The target is a bacterial glutathione peroxidase, a member of an enzyme family that reduces peroxides. Its binding site is made mostly of loops, with a small contribution from a helix.

Target sequence: MLPDIPLKRLDGREENIMDYAGKLLVAVNVASKCGFTSQYQELQSLYEEFRGNDFEILAFPCNQFGGQEPGSSEQIGQFCKTNYGVSFPIFKKVDVNGSNAHPLFNYLKSATPGILGTEAIKWNFTKFLIGRDGIPVNRFASATTPKSMRTDIQKLL

The starting design is a helical minibinder of 64 residues: DRERLLRIYEEIQAELNARRDPDNDPLLEAQFEVKEAIEAVKRGRGTEAEIRRHIAEIRELLAQ

Computed backbone of the complex, before any changes:
């Protein structure tokens, strides 16, 4: 079951992760100036393929890895729309590690640890797959492409 | 043994640091992963099998 965690969109609209209850979710920390940034293209393709099946991608800009997301909310929004035609939700920039990490990422990290049981997110474009019951089922490292997640998504639809 | 595997991680860390490529995000991720792995192993985390598998993955990345 999804926890009660506030979210804030790039435009300032307030949401809650519970607003996505019952959907299959991918949560991903993103950046505009990263060697993995082209993954937005594959994320958009997955979204378009599965959006009719109560599937959602939730993107969270984060500047903690190499300073690769320095821009304002306006610059981030413009970048995503202009370069990749992103139509899935994009939220205000967050921290994902450390004492100021957003509560959603603390939930995701503890539920699906990474290498050797370590919880820290290691780079930009780490993806979390969350089942329809709100329980995280998998974490995918940055180098794992969105296209390669397709089978894991299909099994949970 | 875990002490030997830890020394291997430290050698890999030195190689990753020597490459110094701020534009190679897979290598930057591996640097972070190895730093975290070293601390986890020092705290007694990870089986030898898990550690060997991770080392093999990073060696494969470095061979590219």
């Amino acid at each position: 079951m999804l926890p009660d965690i506030p979210l804030k969109r790039l435009d300032g609209r307030e949401e809650n992760i519970m607003d996505y209850a019952g959907k299959l979710l991918v949560a991903v920390n993103v950046a505009s100036k990263c060697g993995f940034t082209s993954q937005y293209q594959e994320l958009q393709s997955l979204y378009e393929e599965f959006r009719g099946n109560d599937f959602e991608i939730l993107a969270f800009p984060c500047n903690q890895f190499g300073g690769q997301e320095p821009g304002s909310s306006e610059q981030i929004g413009q970048f995503c729309k202009t370069n990749y035609g992103v139509s899935f939700p994009i939220f205000k920039k967050v921290d994902v590690n450390g004492s100021n990490a957003h509560p959603l990422f603390n939930y995701l990290k503890s539920a699906t640890p990474g290498i050797l049981g370590t919880e820290a997110i290691k780079w930009n474009f780490t993806k979390f797959l969350i089942g329809r019951d709100g329980i995280p089922v998998n974490r995918f490292a940055s180098a794992t492409t969105p296209k390669s997640m397709r089978t894991d998504i299909q099994k949970l639809l | 043994d875990r002490e030997r595997l830890l020394r291997i991680y430290e050698e890999i860390q030195a190689e990753l640091n020597a490459r110094r490529d701020p534009d190679n995000d897979p290598l930057l991720e591996a640097q972070f992963e190895v730093k975290e792995a070293i601390e986890a192993v020092k705290r007694g985390r990870g089986t030898e099998a898990e550690i060997r598998r991770h080392i093999a993955e990073i060696r494969e990345l470095l061979a590219q």

At the start, the binder's second helix runs from target residues C34, G35 and F36 across W123 and K122, while its third helix meets the target's I115 and L116. All structures and outcomes here are computed predictions, with nothing measured in a lab. Each variant is made from the best design so far, called the template.

## Variant 1: H54→F

Binder H54, on the third helix, rests against target I115. When it becomes phenylalanine, predicted affinity falls sharply, and the binder has no reliable placement. A hydrophobic ring looks like a natural partner for isoleucine, but histidine's smaller size or polar nitrogens may matter here. The starting design remains the template.

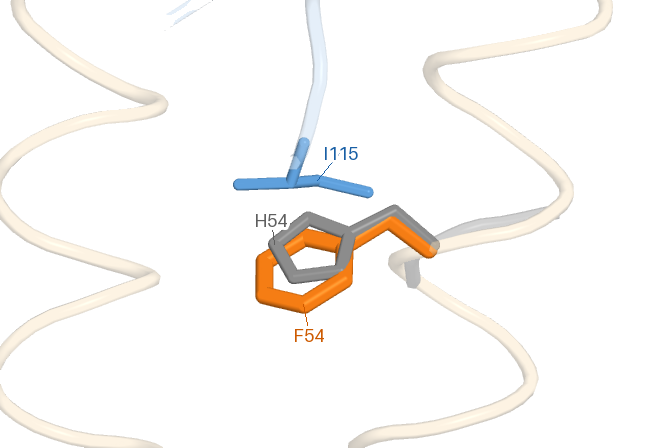
H54→F beside target I115, with the old side chain in gray, the new one in orange and target residues in blue. Throughout, dashed lines are the polar contacts of just the one model drawn; the discussion ignores those that don't recur across predictions.

## Variant 2: E36→K

This replacement reverses the charge of binder E36, a second-helix residue that touches target K122. It is expected to reduce affinity and is not kept. No dependable bound arrangement emerges, but a likely reason is that a lysine facing another lysine turns attraction into repulsion.

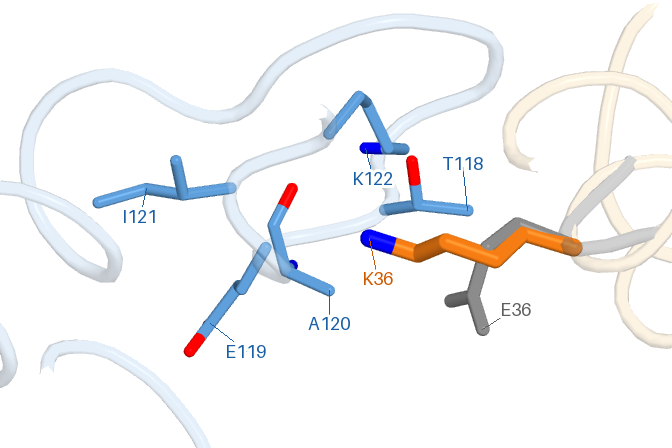
E36→K with the target stretch from T118 to K122.

## Variant 3: A37→V

Binder A37, also on the second helix, only grazes target L116. With valine in its place, predicted affinity rises, and this variant becomes the template.

V37 packs against L116, its two extra methyl groups probably filling space beside that hydrophobic side chain. Elsewhere, binder F32 reaches target F65, binder E36 reaches target A120, and binder R45 hydrogen-bonds to the backbone of target G117. Binder D25 loses its packing against target W123.

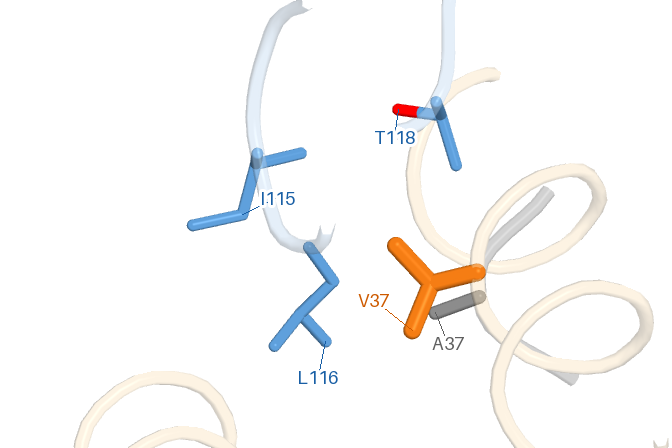
A37→V near target I115, L116 and T118.

## Variant 4: Y9→K and E36→D

In the template, Y9 on the first helix just brushes target L116, while binder E36 lies against target T118, A120 and K122. The two replacements together are predicted to be severely damaging and are dropped. The binder's position becomes uncertain. Aspartate keeps the negative charge but may be too short for this loop, and losing the tyrosine could disturb the binder's own packing; the effects cannot be separated.

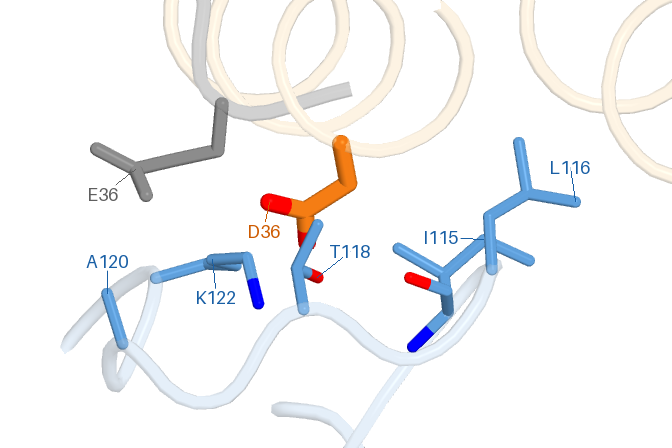
E36→D with target T118, A120 and K122 among the residues shown.

## Variant 5: V37→Y

Tyrosine now replaces binder V37, the neighbor of target L116. Predicted affinity falls steeply, so valine stays. There is no trustworthy complex to inspect, but a space that accommodates valine may well be too tight for a large ring carrying a hydroxyl.

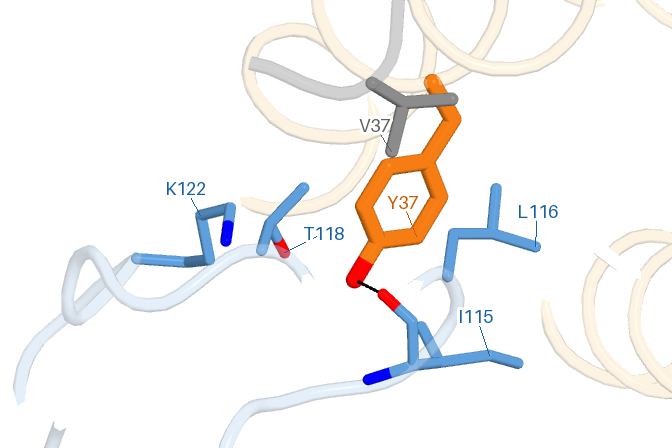
V37→Y beside target I115, L116, T118 and K122.

## Variant 6: E36→Y

Here tyrosine takes the place of binder E36, which contacts target T118, A120 and K122. The replacement is predicted to be damaging, and the template is unchanged.

Y36 touches the same target residues, and binder D25 regains its packing against target W123. Contact alone therefore seems insufficient: the missing ingredient is probably glutamate's negative charge near the target lysine.

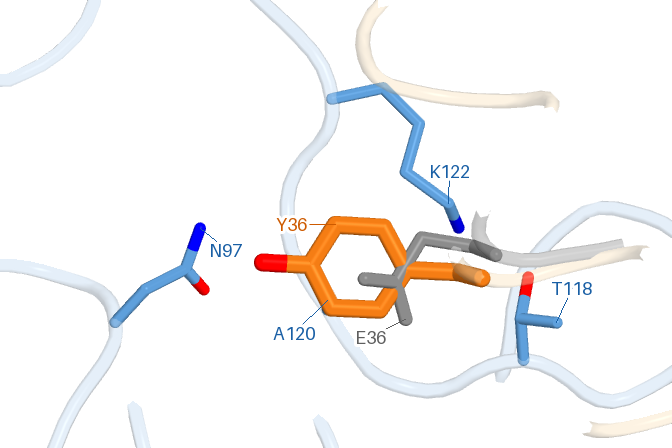
E36→Y with target N97, T118, A120 and K122.

## Variant 7: D25→F and V37→Y

Binder D25, early in the second helix, sits against target C34 and F36 and hydrogen-bonds to target Q68, W123 and the backbone of G35. Binder V37 contacts target L116. Making both positions aromatic is expected to reduce affinity greatly, and neither replacement is kept.

The binder settles in a different orientation, where Y37 meets target I115, L116 and A141 and binder F25 finds no consistent partner. Phenylalanine cannot supply aspartate's hydrogen bonds, which may explain the shift, although V37→Y is already very unfavorable alone.

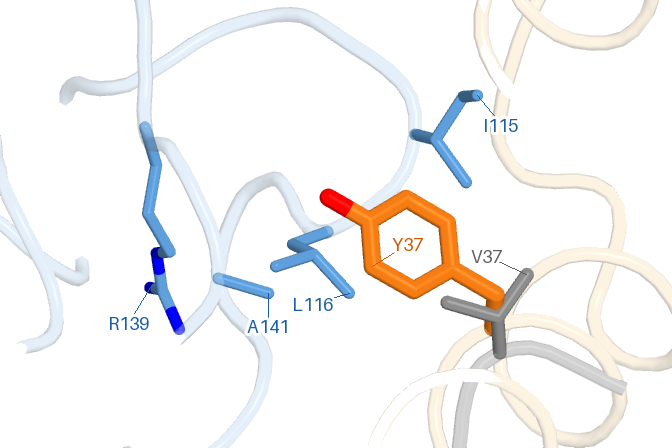
V37→Y with target I115, L116, R139 and A141.

## Variant 8: E29→L and F32→Q

Two second-helix positions change together. Binder E29 lies against target K122 and W123 and hydrogen-bonds to S142, while binder F32 touches target F65 and K122. The pair is predicted to be advantageous, and both replacements enter the template.

L29 gives up the hydrogen bond and nestles among target F36, K122, W123 and S142; Q32 touches only K122. Binder V37 gains target I115, while binder E33 loses it and binder E36 loses target A120. Leucine plausibly suits the aromatic surroundings better than a charged group does, but neither replacement can be credited alone.

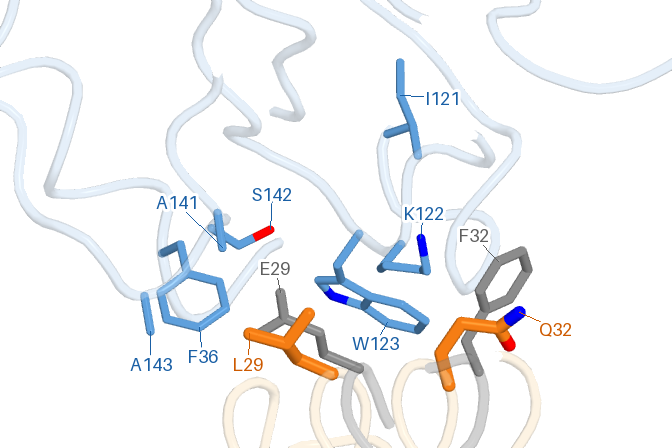
E29→L and F32→Q near target F36, K122, W123 and S142.

## Variant 9: D25→P

Proline replaces binder D25, which packs against target C34, G35 and F36 and hydrogen-bonds to Q68, W123 and the G35 backbone. Predicted affinity falls by a wide margin, and aspartate is retained. The binder can no longer be placed with confidence. Like phenylalanine, proline has no side-chain hydrogen-bonding group, so loss of the polar network is a likely cause.

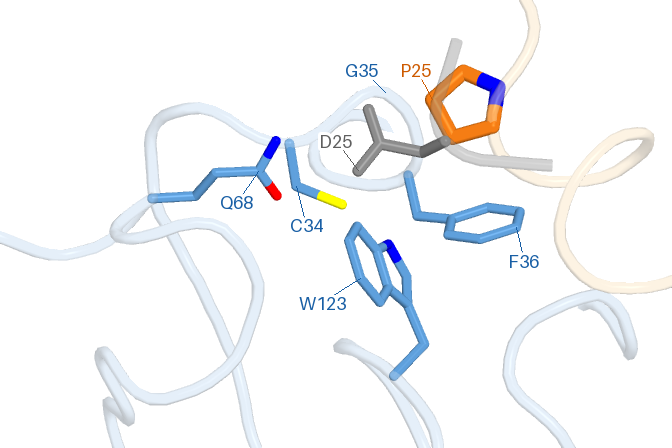
D25→P with target C34, G35, F36, Q68 and W123.

## Variant 10: E50→M

Binder E50, on the third helix, leans on target L116. Methionine here is expected to reduce affinity markedly, so it is not carried forward. No convincing complex is predicted, and the contacts do not explain why, since methionine ordinarily pairs well with leucine. The glutamate may help the binder hold its own shape.

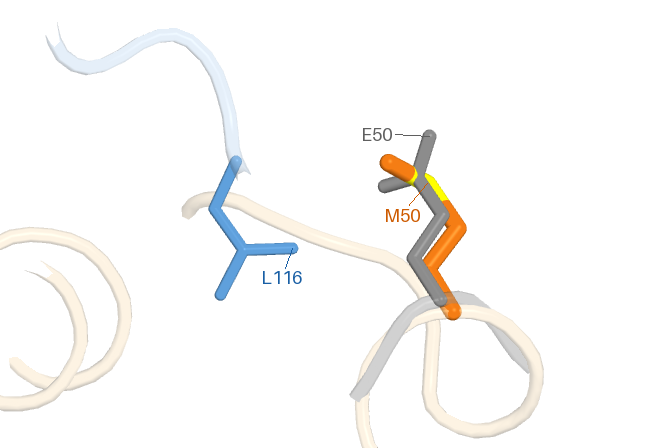
E50→M next to target L116.

## Variant 11: E36→S

Binder E36, now touching target T118 and K122, is shortened to serine. This is predicted to be highly damaging, and glutamate stays. The variant has no well-defined position on the target. Serine lacks both reach and charge; taken with the lysine, aspartate and tyrosine variants, this suggests that the position needs a side chain that is both long and acidic.

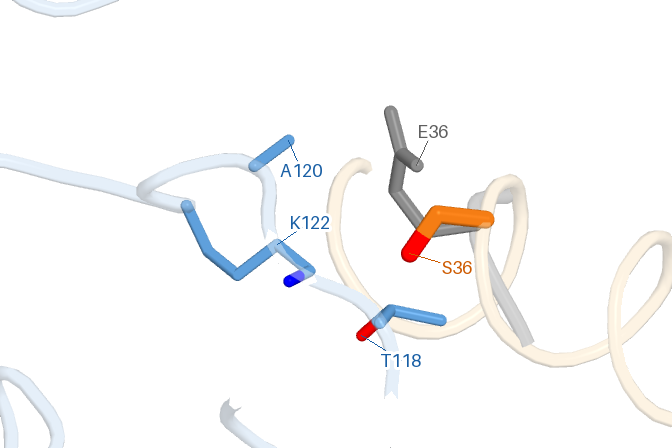
E36→S alongside target T118, A120 and K122.

## Variant 12: L28→V

On the binder's second helix, L28 lies against target W123. With valine there, predicted affinity falls a long way, and the template keeps leucine. How the variant would dock is unclear. Valine may be too short to reach the tryptophan ring, and its branching close to the backbone is generally less favorable in a helix.

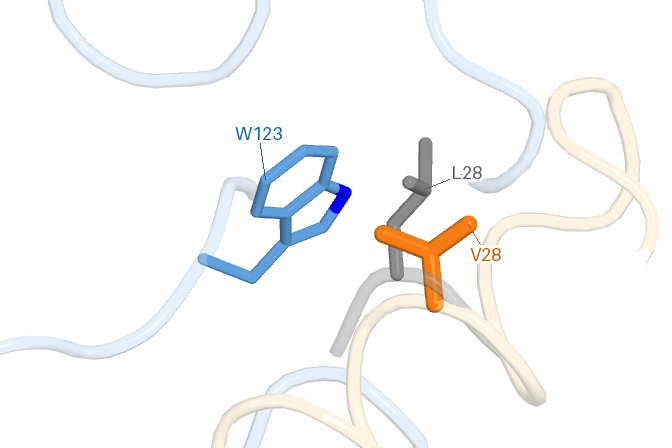
L28→V next to target W123.

## Variant 13: L29→T and Q32→E

Binder L29 contacts target F36, K122, W123 and S142, and binder Q32 also meets K122. Replacing them with threonine and glutamate is expected to reduce affinity strongly, so both changes are discarded.

T29 keeps only target W123. E32 touches target K122 and W123, and binder D25 again packs against that tryptophan. An acid beside a lysine looks attractive, but any benefit may be outweighed by lost packing at position 29. The glutamate could also be unfavorable in itself.

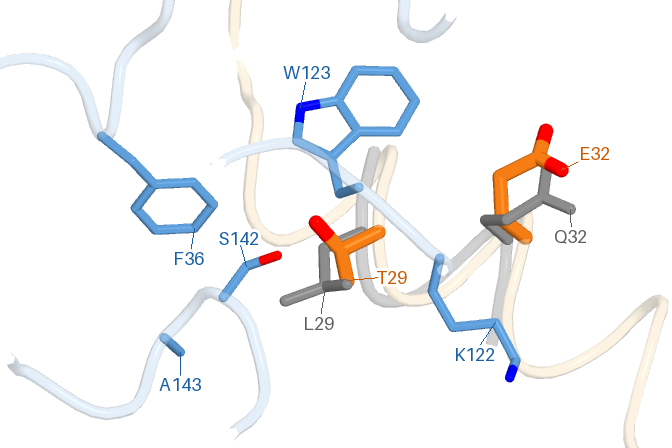
L29→T and Q32→E with target F36, K122, W123 and S142.

## Variant 14: L29→Y

This time binder L29 alone changes, putting tyrosine where leucine meets target F36, K122, W123 and S142. The replacement is predicted to be very damaging, and leucine remains.

Y29 trades target F36 for A141 and keeps the other partners. Binder E33 moves from target K122 to I115, and binder E50 loses target L116. These more distant changes suggest that the bulky ring nudges the binder out of its seating.

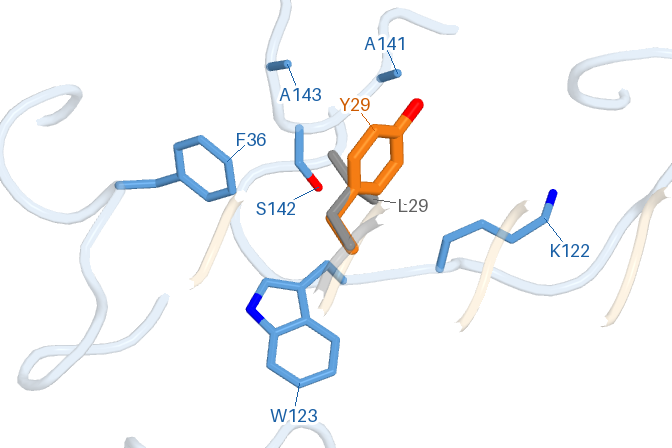
L29→Y among target F36, K122, W123, A141 and S142.

## Variant 15: Q32→N

Binder Q32, which rests on target K122, loses one methylene group while keeping its amide. The replacement is expected to enhance affinity, and the variant becomes the template.

N32 still packs against K122 and now also hydrogen-bonds to its backbone. Binder D25 regains packing with target W123 and binder E36 with target A120, although binder L29 loses target F36. The shorter side chain probably holds its amide at a better distance from the target's main chain.

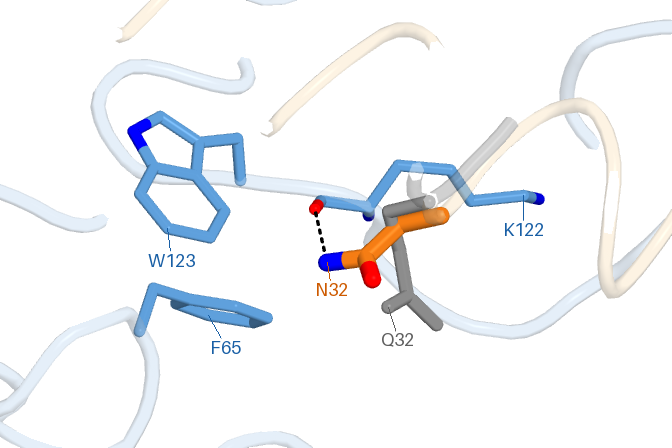
Q32→N near target F65, K122 and W123.

## Variant 16: R45→L and H54→V

Binder R45, in a loop, makes only glancing contact with target L116, and binder H54 sits against target I115. When both become aliphatic, predicted affinity falls heavily, and the template stands.

L45 still hardly reaches L116, V54 still touches I115, and binder A40 gains contact with target L116. These contacts do not explain the loss. Together with H54→F, the result hints that histidine offers more than hydrophobic packing, though removing the arginine may contribute.

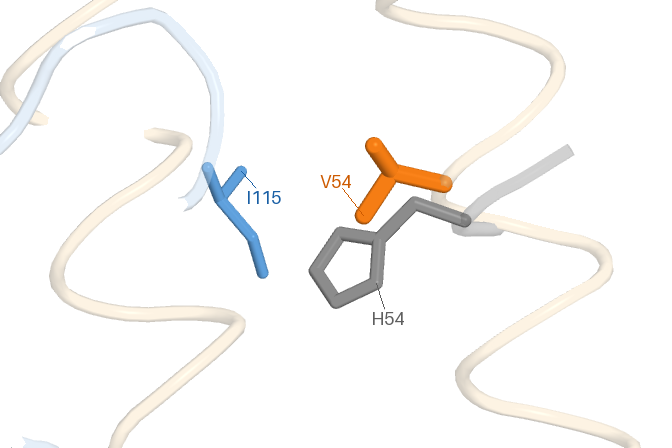
H54→V beside target I115.

## The resulting design and what the target favors

The best design is variant 15: DRERLLRIYEEIQAELNARRDPDNDPLLLAQNEVKEVIEAVKRGRGTEAEIRRHIAEIRELLAQ

It carries E29→L, F32→N (by way of glutamine) and A37→V, all on the second helix. Its predicted affinity is far above that of the starting design, and its interface is modelled with confidence.

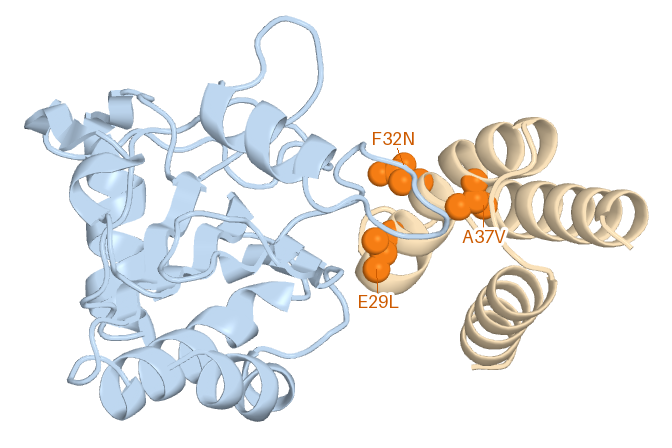
The whole final complex, with the target in pale blue, the binder in pale orange and side chains that differ from the start as orange spheres.

The predictions favor a second helix that carries most of the interface, with well-placed polar groups. Binder position 25 suits an aspartate that hydrogen-bonds to target G35, Q68 and W123. Position 32 suits a short amide that meets the backbone of target K122, and position 36 a long acidic side chain near that same lysine.

Alongside these, the predictions favor moderately sized aliphatic side chains: leucines at binder positions 28 and 29 against target W123, and valine at 37 against target I115 and L116. On the third helix, they favor keeping E50 and H54. Binder P26, E33 and I51 also touch the target, but their preferences are untested.

The changes to avoid, as far as these predictions go, are removing the hydrogen-bonding group at binder position 25, placing bulky rings at 29 or 37, shortening 28 or 36, and losing the negative charge at 36. Making 50 or 54 hydrophobic is also disfavored, even though both face hydrophobic target residues.